# Minibinder design against a Toxicofera pyrin domain-containing protein

The target is a pyrin domain-containing protein from Toxicofera.

Target sequence: MIVNVRCTIENVLEDLTEDELRKFKANLRDYQVKPGYNNIPRGQLQKADALDLSDLLISFYNEDYAVEVAAAVLMASNCHPQAQRLLRAV

Starting minibinder: SIEEVIEELEDLVEEALERLRELAGGNPEAMKLVEKIARHMNRDLEEAKAKASEGYTEQAKEFVREITARAIRRVRREAQ

A model of the two together, with the target as the first chain:
């Protein structure tokens, strides 16, 4: 299978419950991104589903950093199996 | 041939888009989802065609089959 980072992120996030996704978005909003990058504005995160989040992460952070951010935020949200799945798939 | 694979990829996405609109069945929330998915699938299709042109034809077919199946599942769920 072709490794498409956006689709992989989307697929992993799709498995989150509503509560887990809400926690993921809150932690993503507050995540301390490295210099040169900006946090995704709260207004764009508010109603974002997994597809929207995959697109936003790639758009704001590119493929490599988006994986790093998504995995870290998943772990901060106590979604360790999903973070592991993401890191293994890429 | 690569040309035949590219046509197959295009047909798979076109068929999927048609199916998504049928599943949405006039449900406004499902139709909003279909429009969002259509933009993403058309972008993913262009990436798959580029990979097929590089010789990754079976991988491109598998990718497109996966994204279309996932799209159908999402719209079916939203239309319920």
């Amino acid at each position: 299978m072709i490794v498409n980072v956006r689709c992989t992120i989307e697929n992993v996030l799709e498995d989150l419950t509503e509560d887990e996704l809400r926690k993921f978005k809150a932690n993503l909003r507050d995540y301390q991104v490295k210099p040169g990058y900006n946090n995704i504005p709260r207004g764009q995160l508010q109603k974002a589903d997994a597809l929207d989040l995959s697109d936003l992460l790639i758009s704001f952070y590119n493929e490599d950093y988006a994986v790093e951010v998504a995995a870290a935020v998943l772990m901060a949200s106590n979604c360790h199996p999903q973070a592991q799945r993401l890191l293994r798939a890429v | 041939s690569i040309e035949e694979v590219i046509e197959e990829l295009e047909d798979l996405v076109e068929e999927a888009l048609e199916r998504l609109r049928e599943l949405a069945g006039g449900n406004p929330e499902a139709m909003k989802l279909v429009e969002k998915i259509a933009r993403h699938m058309n972008r993913d299709l262009e990436e798959a065609k580029a990979k097929a042109s590089e010789g990754y034809t079976e991988q491109a077919k598998e990718f497109v089959r996966e994204i279309t199946a996932r799209a159908i599942r999402r719209v079916r769920r939203e239309a319920q």

All structures and binding outcomes here are predictions drawn from computed models of the interface, not measurements.

## The contact faces of helices 2 and 3

Step 1 applies D44E, F63Y and R70W to the starting design. Binder D44 forms a salt bridge with target R6, F63 rests against target N4 and C7, and R70 grazes target N11 and E14. The set is predicted to weaken binding sharply, and the variant cannot be placed reliably. Each replacement is larger, so crowding is a possible cause.

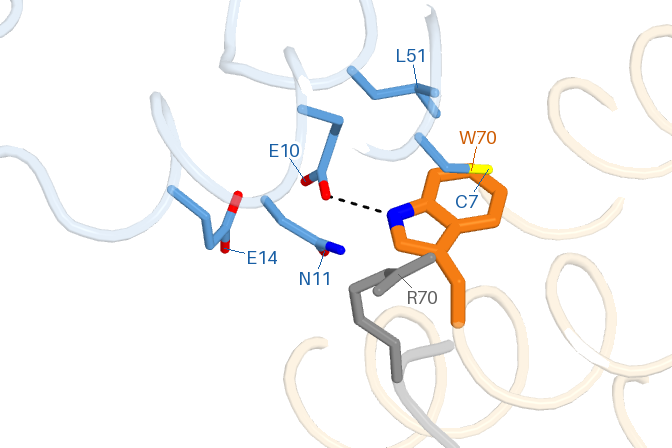
R70W beside target C7, E10, N11 and E14, with the old side chain gray, the new one orange and target residues blue. These views use one predicted model apiece and draw its polar contacts as dashes; some don't hold up in repeat predictions, and the text doesn't count them.

Step 2 tries R43K, K51S and A60P. Binder R43 pairs with target D55 but lies near the like-charged target R6, while K51 contacts target I2 and A60 just reaches it. Predicted binding weakens, with no dependable model of the complex. Proline may disturb helix 3, though its effect is not isolated.

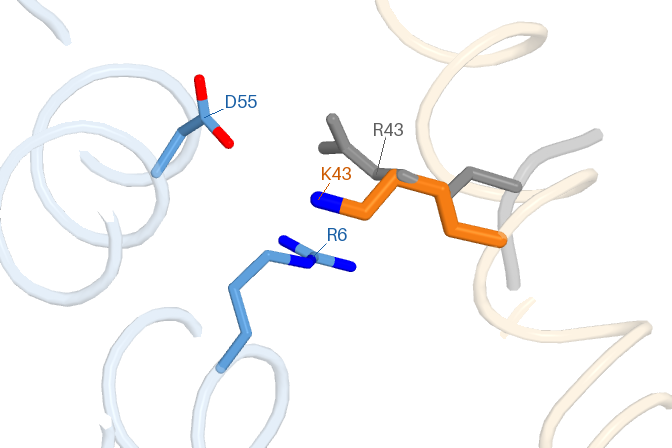
R43K with target R6 and D55.

Step 3 combines R19L, K36R, I37V and Q59E. Binder K36 bridges target D49 and D52 and lies against target L51, which I37 brushes. Q59 touches target I2, and R19 has no lasting contact. These changes are predicted to weaken binding. The docking is uncertain, leaving no contacts to explain the loss.

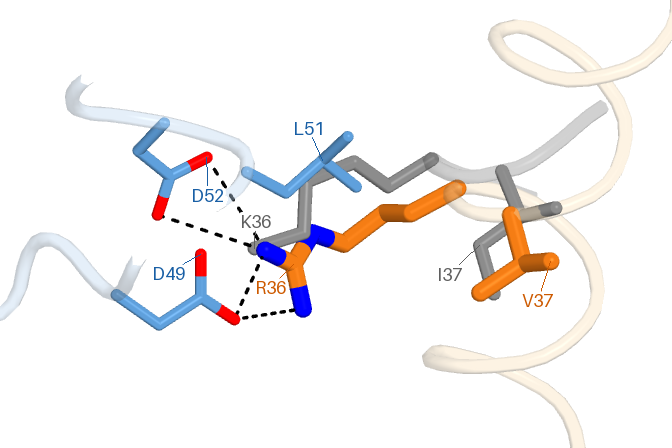
K36R and I37V with target D49, L51 and D52.

Step 4 makes D44E, E47K, A60V and R74L. Besides D44 at target R6 and A60 near target I2, this affects E47, hydrogen-bonded to target N4, and R74, salt-bridged to target E10 and E14. A large weakening of binding is predicted, again without a trustworthy placement. Leucine cannot pair with those glutamates, which may contribute.

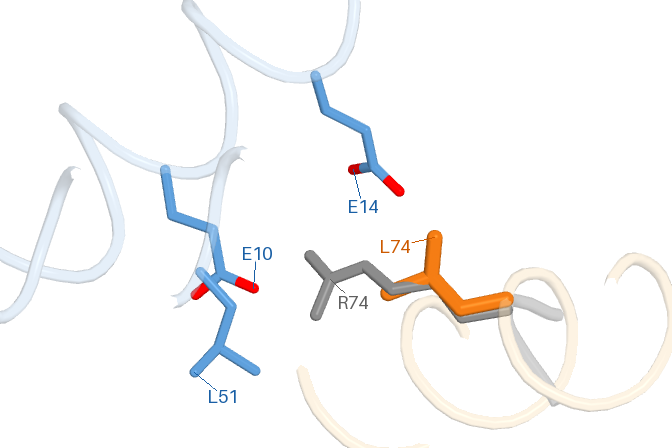
R74L, laid onto the earlier design's pose, with target E10, E14 and L51.

Step 5 introduces K36M, E47P and F63L, replacing the binder's partners for target D49 and D52, for N4, and for N4 and C7, respectively. The trio is predicted to weaken binding greatly, and no clear binding mode emerges. Loss of the positive charge, the hydrogen-bonding group or the aromatic ring could each matter.

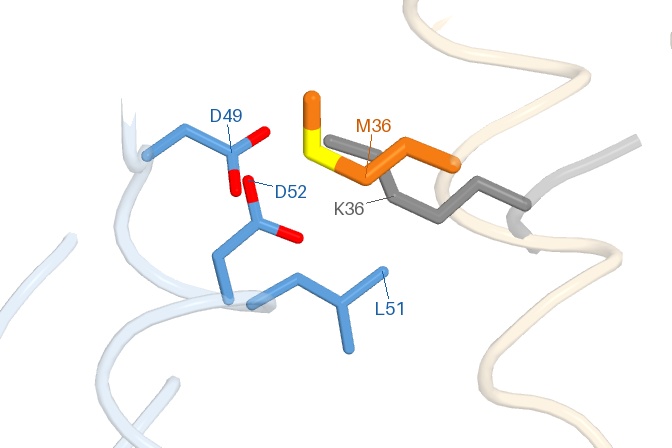
K36M with target D49, L51 and D52.

Step 6 joins R43K, between target R6 and D55, with E62Y and E66V. Binder E66 leans on target M1, which E62 hardly reaches. Binding is expected to weaken, and the complex is too uncertain to show why. The starting design remains the current lead.

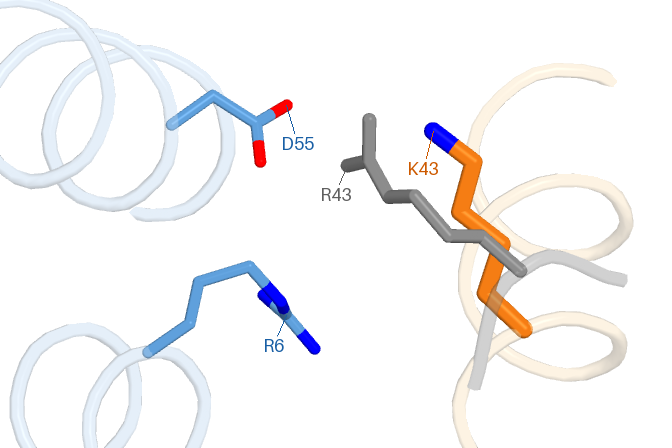
R43K beside target R6 and D55.

## The target's acidic patches

Step 7 makes K36R, E47Q, I67M and R74K. Binder K36 and R74 engage the target's D49/D52 and E10/E14 patches, E47 bonds to target N4, and I67 skims target C7. The combination is predicted to strengthen binding and becomes the current lead. R36 and K74 keep the salt bridges, Q47 keeps the hydrogen bond, and M67 has no stable contact. The charge pairing is preserved, but such similar contacts do not explain the gain.

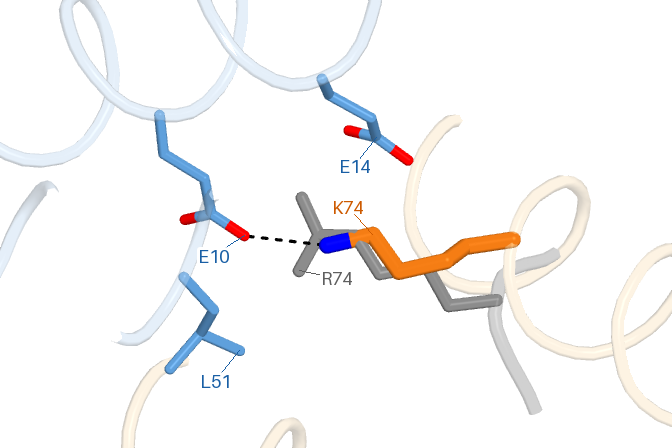
R74K with target E10, E14 and L51.

Step 8 tests H40Y and A79L. Binder H40 sits against target R6, L51 and D55 and hydrogen-bonds to D55, while A79 makes no regular contact. Predicted binding is essentially unchanged, and neither change is kept. Y40 retains the packing without the hydrogen bond, and binder R70 gains a bond to target N11 and moves clear of target R85. These shifts may offset each other.

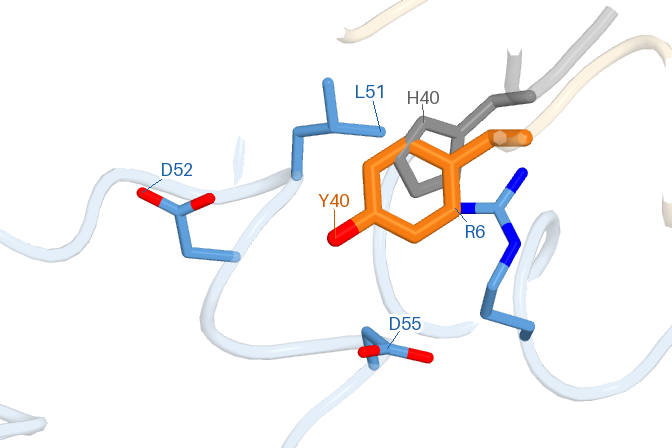
H40Y with target R6, L51, D52 and D55.

Step 9 pairs K74R with R77L. Binder K74 bridges target E10 and E14, and R77 also pairs with E14. The pair is predicted to weaken binding, and yields no reliable complex. Since arginine preserves the charge at 74, the loss of charge at 77 is the likelier cause.

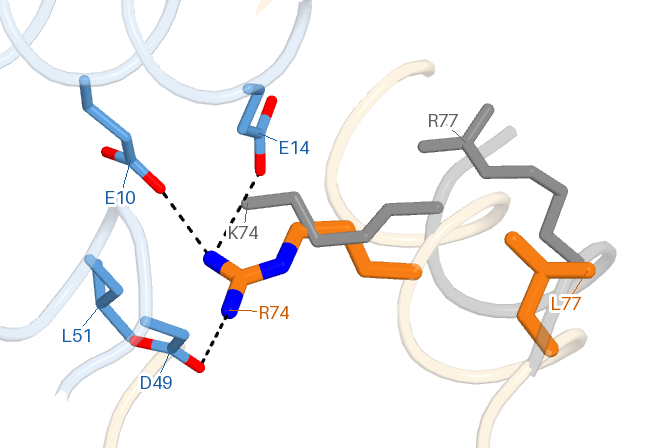
K74R and R77L with target E10, E14, D49 and L51.

Step 10 makes R43A, at the binder residue between target R6 and D55, and K51Q, at one lying against target I2. The model predicts weaker binding. Q51 still meets I2, whereas A43 loses touch with the target. This points tentatively to position 43, without showing which property of the side chain matters.

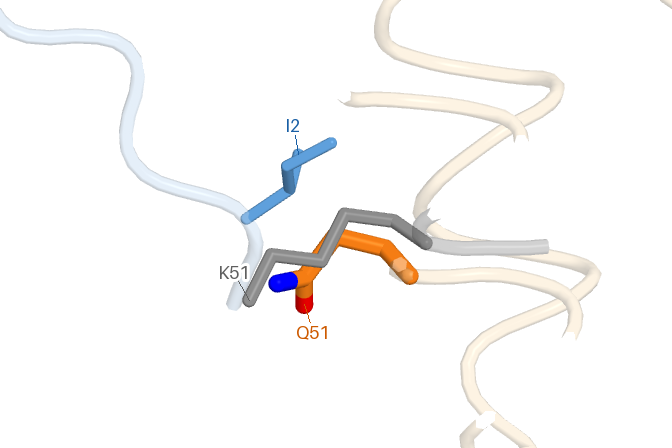
K51Q with target I2.

Step 11 applies R36K, N42P and K74R. Binder R36 and K74 hold the acidic patches, and N42 has no persistent contact. Binding is predicted to stay about level, so the current lead stands. K36 keeps its salt bridges, R74 additionally reaches target D49, and P42 remains out of contact. Binder D44 now touches target C7, and R70 bonds to target N11. Either basic residue seems acceptable at 36 and 74.

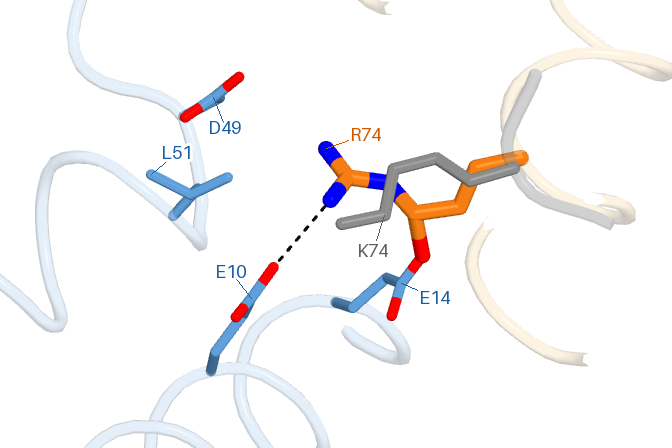
K74R with target E10, E14, D49 and L51.

## Around target N4 and R6

Step 12 combines R43K, Q47D, F63W and R70I. Binder R43 pairs with target D55, Q47 bonds to target N4, F63 covers target I2, N4 and C7, and R70 lies on target N11 near R85. Together they are predicted to weaken binding. K43 and D47 lose contact, W63 leaves C7, and binder H40 and D44 lose their packing on target R6 and bond to N4, respectively. I70 meets target E10 and N11 and binder R73 bonds to N11, but this apparently fails to offset a looser center.

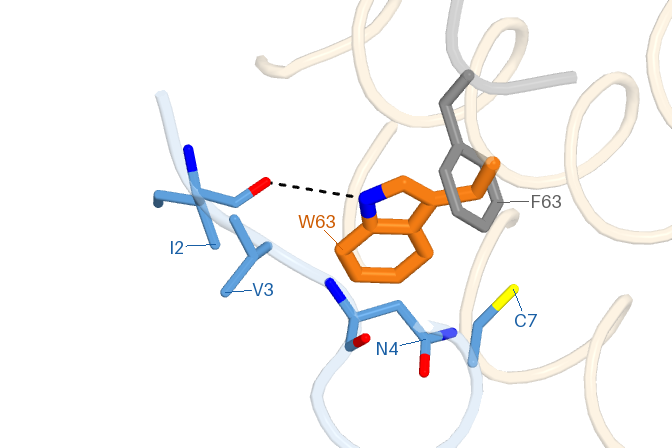
F63W with target I2, V3, N4 and C7.

Step 13 repeats R43A and K51Q, which face target R6/D55 and I2, and adds E4D and A71G at binder positions without regular contacts. Predicted binding weakens, with no credible placement. Aspartate and glycine favor helices less than the residues they replace, which may compound the loss seen in step 10.

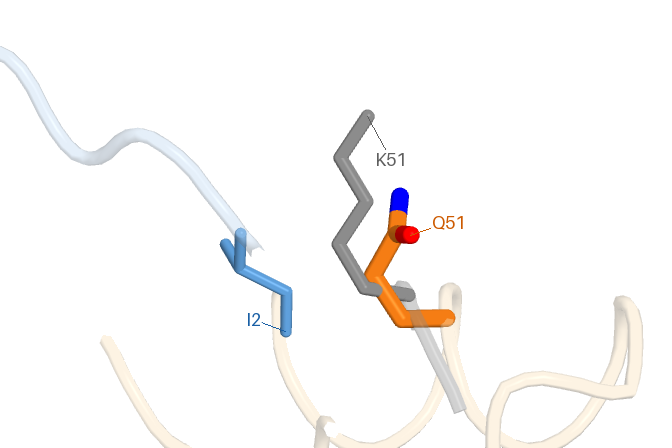
K51Q beside target I2.

Step 14 makes R43E and R73K. Binder R43 still bridges target D55 close to target R6, and R73 has no consistent contact. This pair is predicted to strengthen binding and is carried forward. Neither new residue holds a contact, but binder H40 gains a hydrogen bond to R6 and Q59 meets target M1. The bridge from 43 to D55 thus appears dispensable. Because the alanine and lysine variants fared worse, a negative charge near R6 may be what helps, though R73K could contribute.

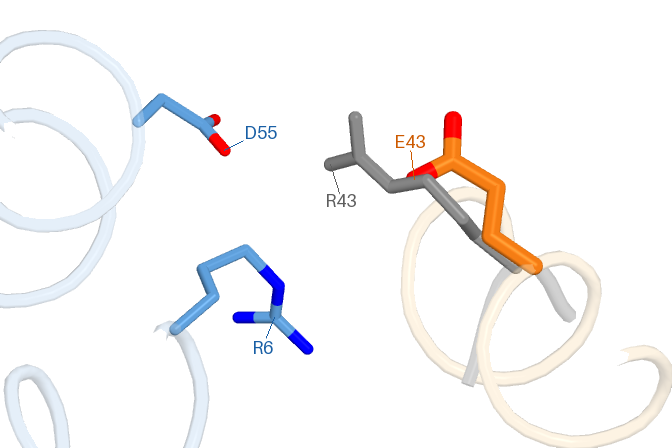
R43E with target R6 and D55.

Step 15 tries R36E, D44L and K74I. Binder R36 pairs with target D49 and D52, D44 engages target N4 and R6, and K74 bridges target E10 and touches E14. The changes are predicted to weaken binding severely, and the complex cannot be modeled with confidence. All remove complementary charges, and E36 would probably be repelled by the target aspartates.

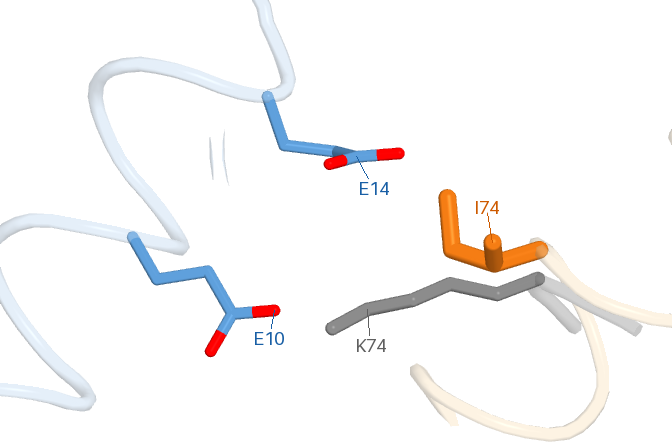
K74I, laid onto the earlier design's pose, with target E10 and E14.

## The target's N-terminal loop

Step 16 brings together I2V, I37V, K51Q and Q59E. The binder's own I2 makes no stable contact, I37 grazes target L51, K51 touches target I2, and Q59 touches target M1. Binding is predicted to strengthen, giving a new current lead. E59 joins Q51 against target I2, the valines contact no more than their predecessors, and binder K74 stops packing on target E14. The contacts offer no clear reason, and I37V, K51Q and Q59E have all appeared in variants predicted to be weaker, so context seems to matter.

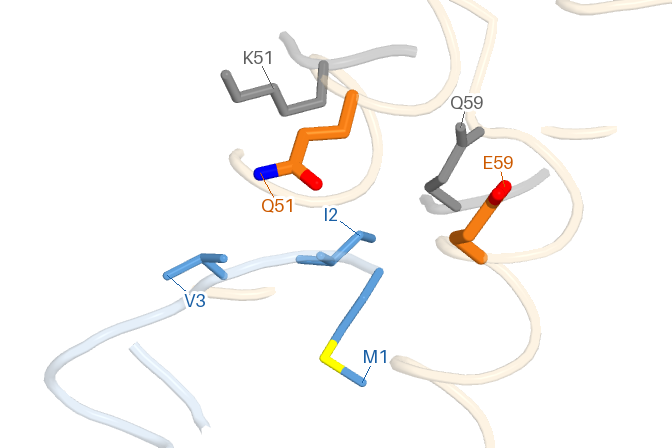
Q59E and K51Q with target M1, I2 and V3.

Step 17 makes L9Q, E54Q and A60V. Of these binder residues, only A60 reaches the target, lightly, at I2. The prediction is for stronger binding, and all three changes are kept. V60 still only brushes I2, and the new glutamines make no steady contact. A hydrogen bond to the backbone of target V3 passes from binder Q47 to Q51, and F63 leaves target N4. The benefit may come indirectly from a reseated loop.

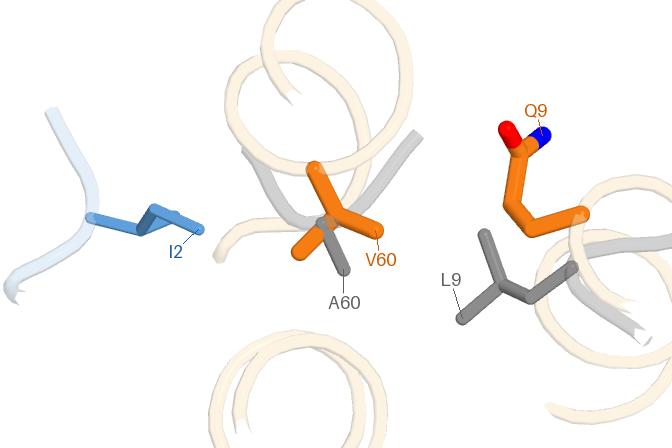
A60V and L9Q with target I2.

Step 18 applies R19E, M31R and Q47F. Binder Q47 hydrogen-bonds to target N4, while R19 and M31 have no lasting contacts. The set is predicted to strengthen binding and becomes the current lead. F47 spreads across target I2, V3 and N4, and binder Y56, F63 and H40 gain packing on target I2, N4 and D55, respectively. Q51 loses its backbone bond, and R70 its bridges to target E14 and D15. Only F47 among the new residues contacts the target, so its nonpolar coverage is the likeliest source of the gain.

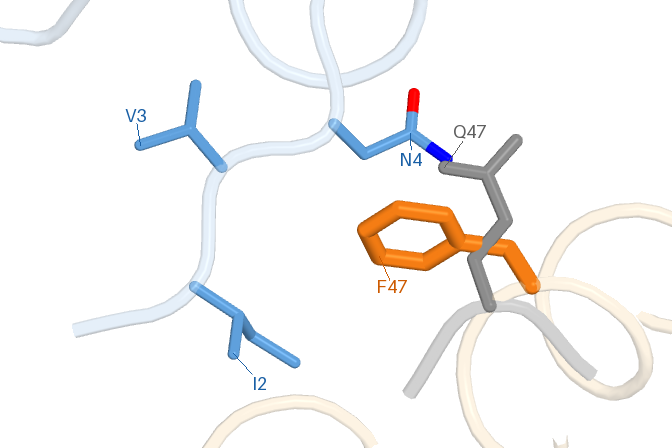
Q47F with target I2, V3 and N4.

Step 19 tests R36K, F47E, K61E and K74R. Binder R36 and K74 hold the acidic patches, F47 covers target I2, V3 and N4, and K61 has no regular contact. Predicted binding weakens by a large margin. E47 bonds to N4 but leaves I2 and V3, and binder H40 and F63 lose packing on target D55 and N4. K36 and R74 keep their bridges, R74 and R70 bond to target N11, and R70 pairs with target D15. As the swaps at 36 and 74 were tolerated in step 11, losing the ring is the probable cause, though K61E is not excluded.

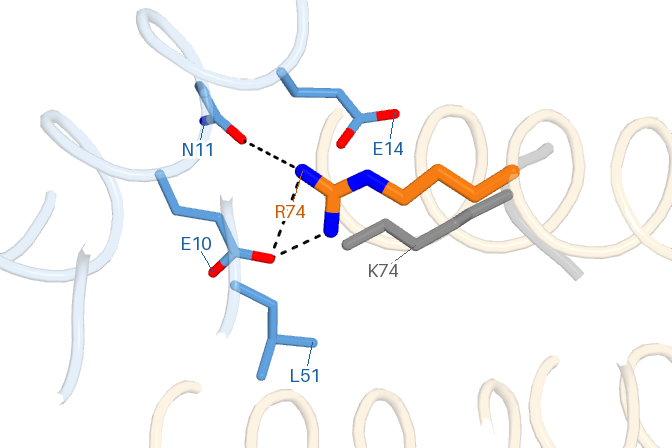
K74R with target E10, N11, E14 and L51.

## The resulting interface

The best design is that of step 18, with a confidently modeled interface and far stronger predicted binding than the start.

Final minibinder: SVEEVIEEQEDLVEEALEELRELAGGNPEARKLVERVARHMNEDLEFAKAQASQGYTEEVKEFVREMTARAIKKVRREAQ

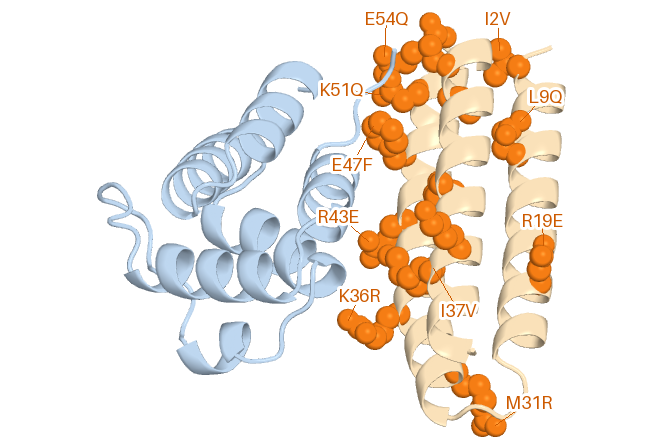
The whole final complex, with the target pale blue, the binder pale orange and side chains that differ from the start as orange spheres.

The predictions favor nonpolar packing on the target's N-terminal region. Binder F47 covers target I2, V3 and N4, F63 extends the surface to target C7, and Q51, Y56 and E59 gather around target I2.

They also favor matched charges: arginine or lysine at binder 36 for target D49 and D52, and at 74 for target E10 and E14. In the center, binder D44 engages target N4 and R6, H40 bonds to target R6 and D55, and R39 pairs with D55. Tyrosine appears tolerable at 40, and glutamate is preferred at 43.

The modeled results argue against neutral or acidic residues at 36, nonpolar residues at 74 and perhaps 77, replacing D44 or F63, and trading F47 for a charged side chain. Extra polar contacts near target N11 bring no evident predicted benefit. Every step combines changes, so these position-by-position preferences remain inferences.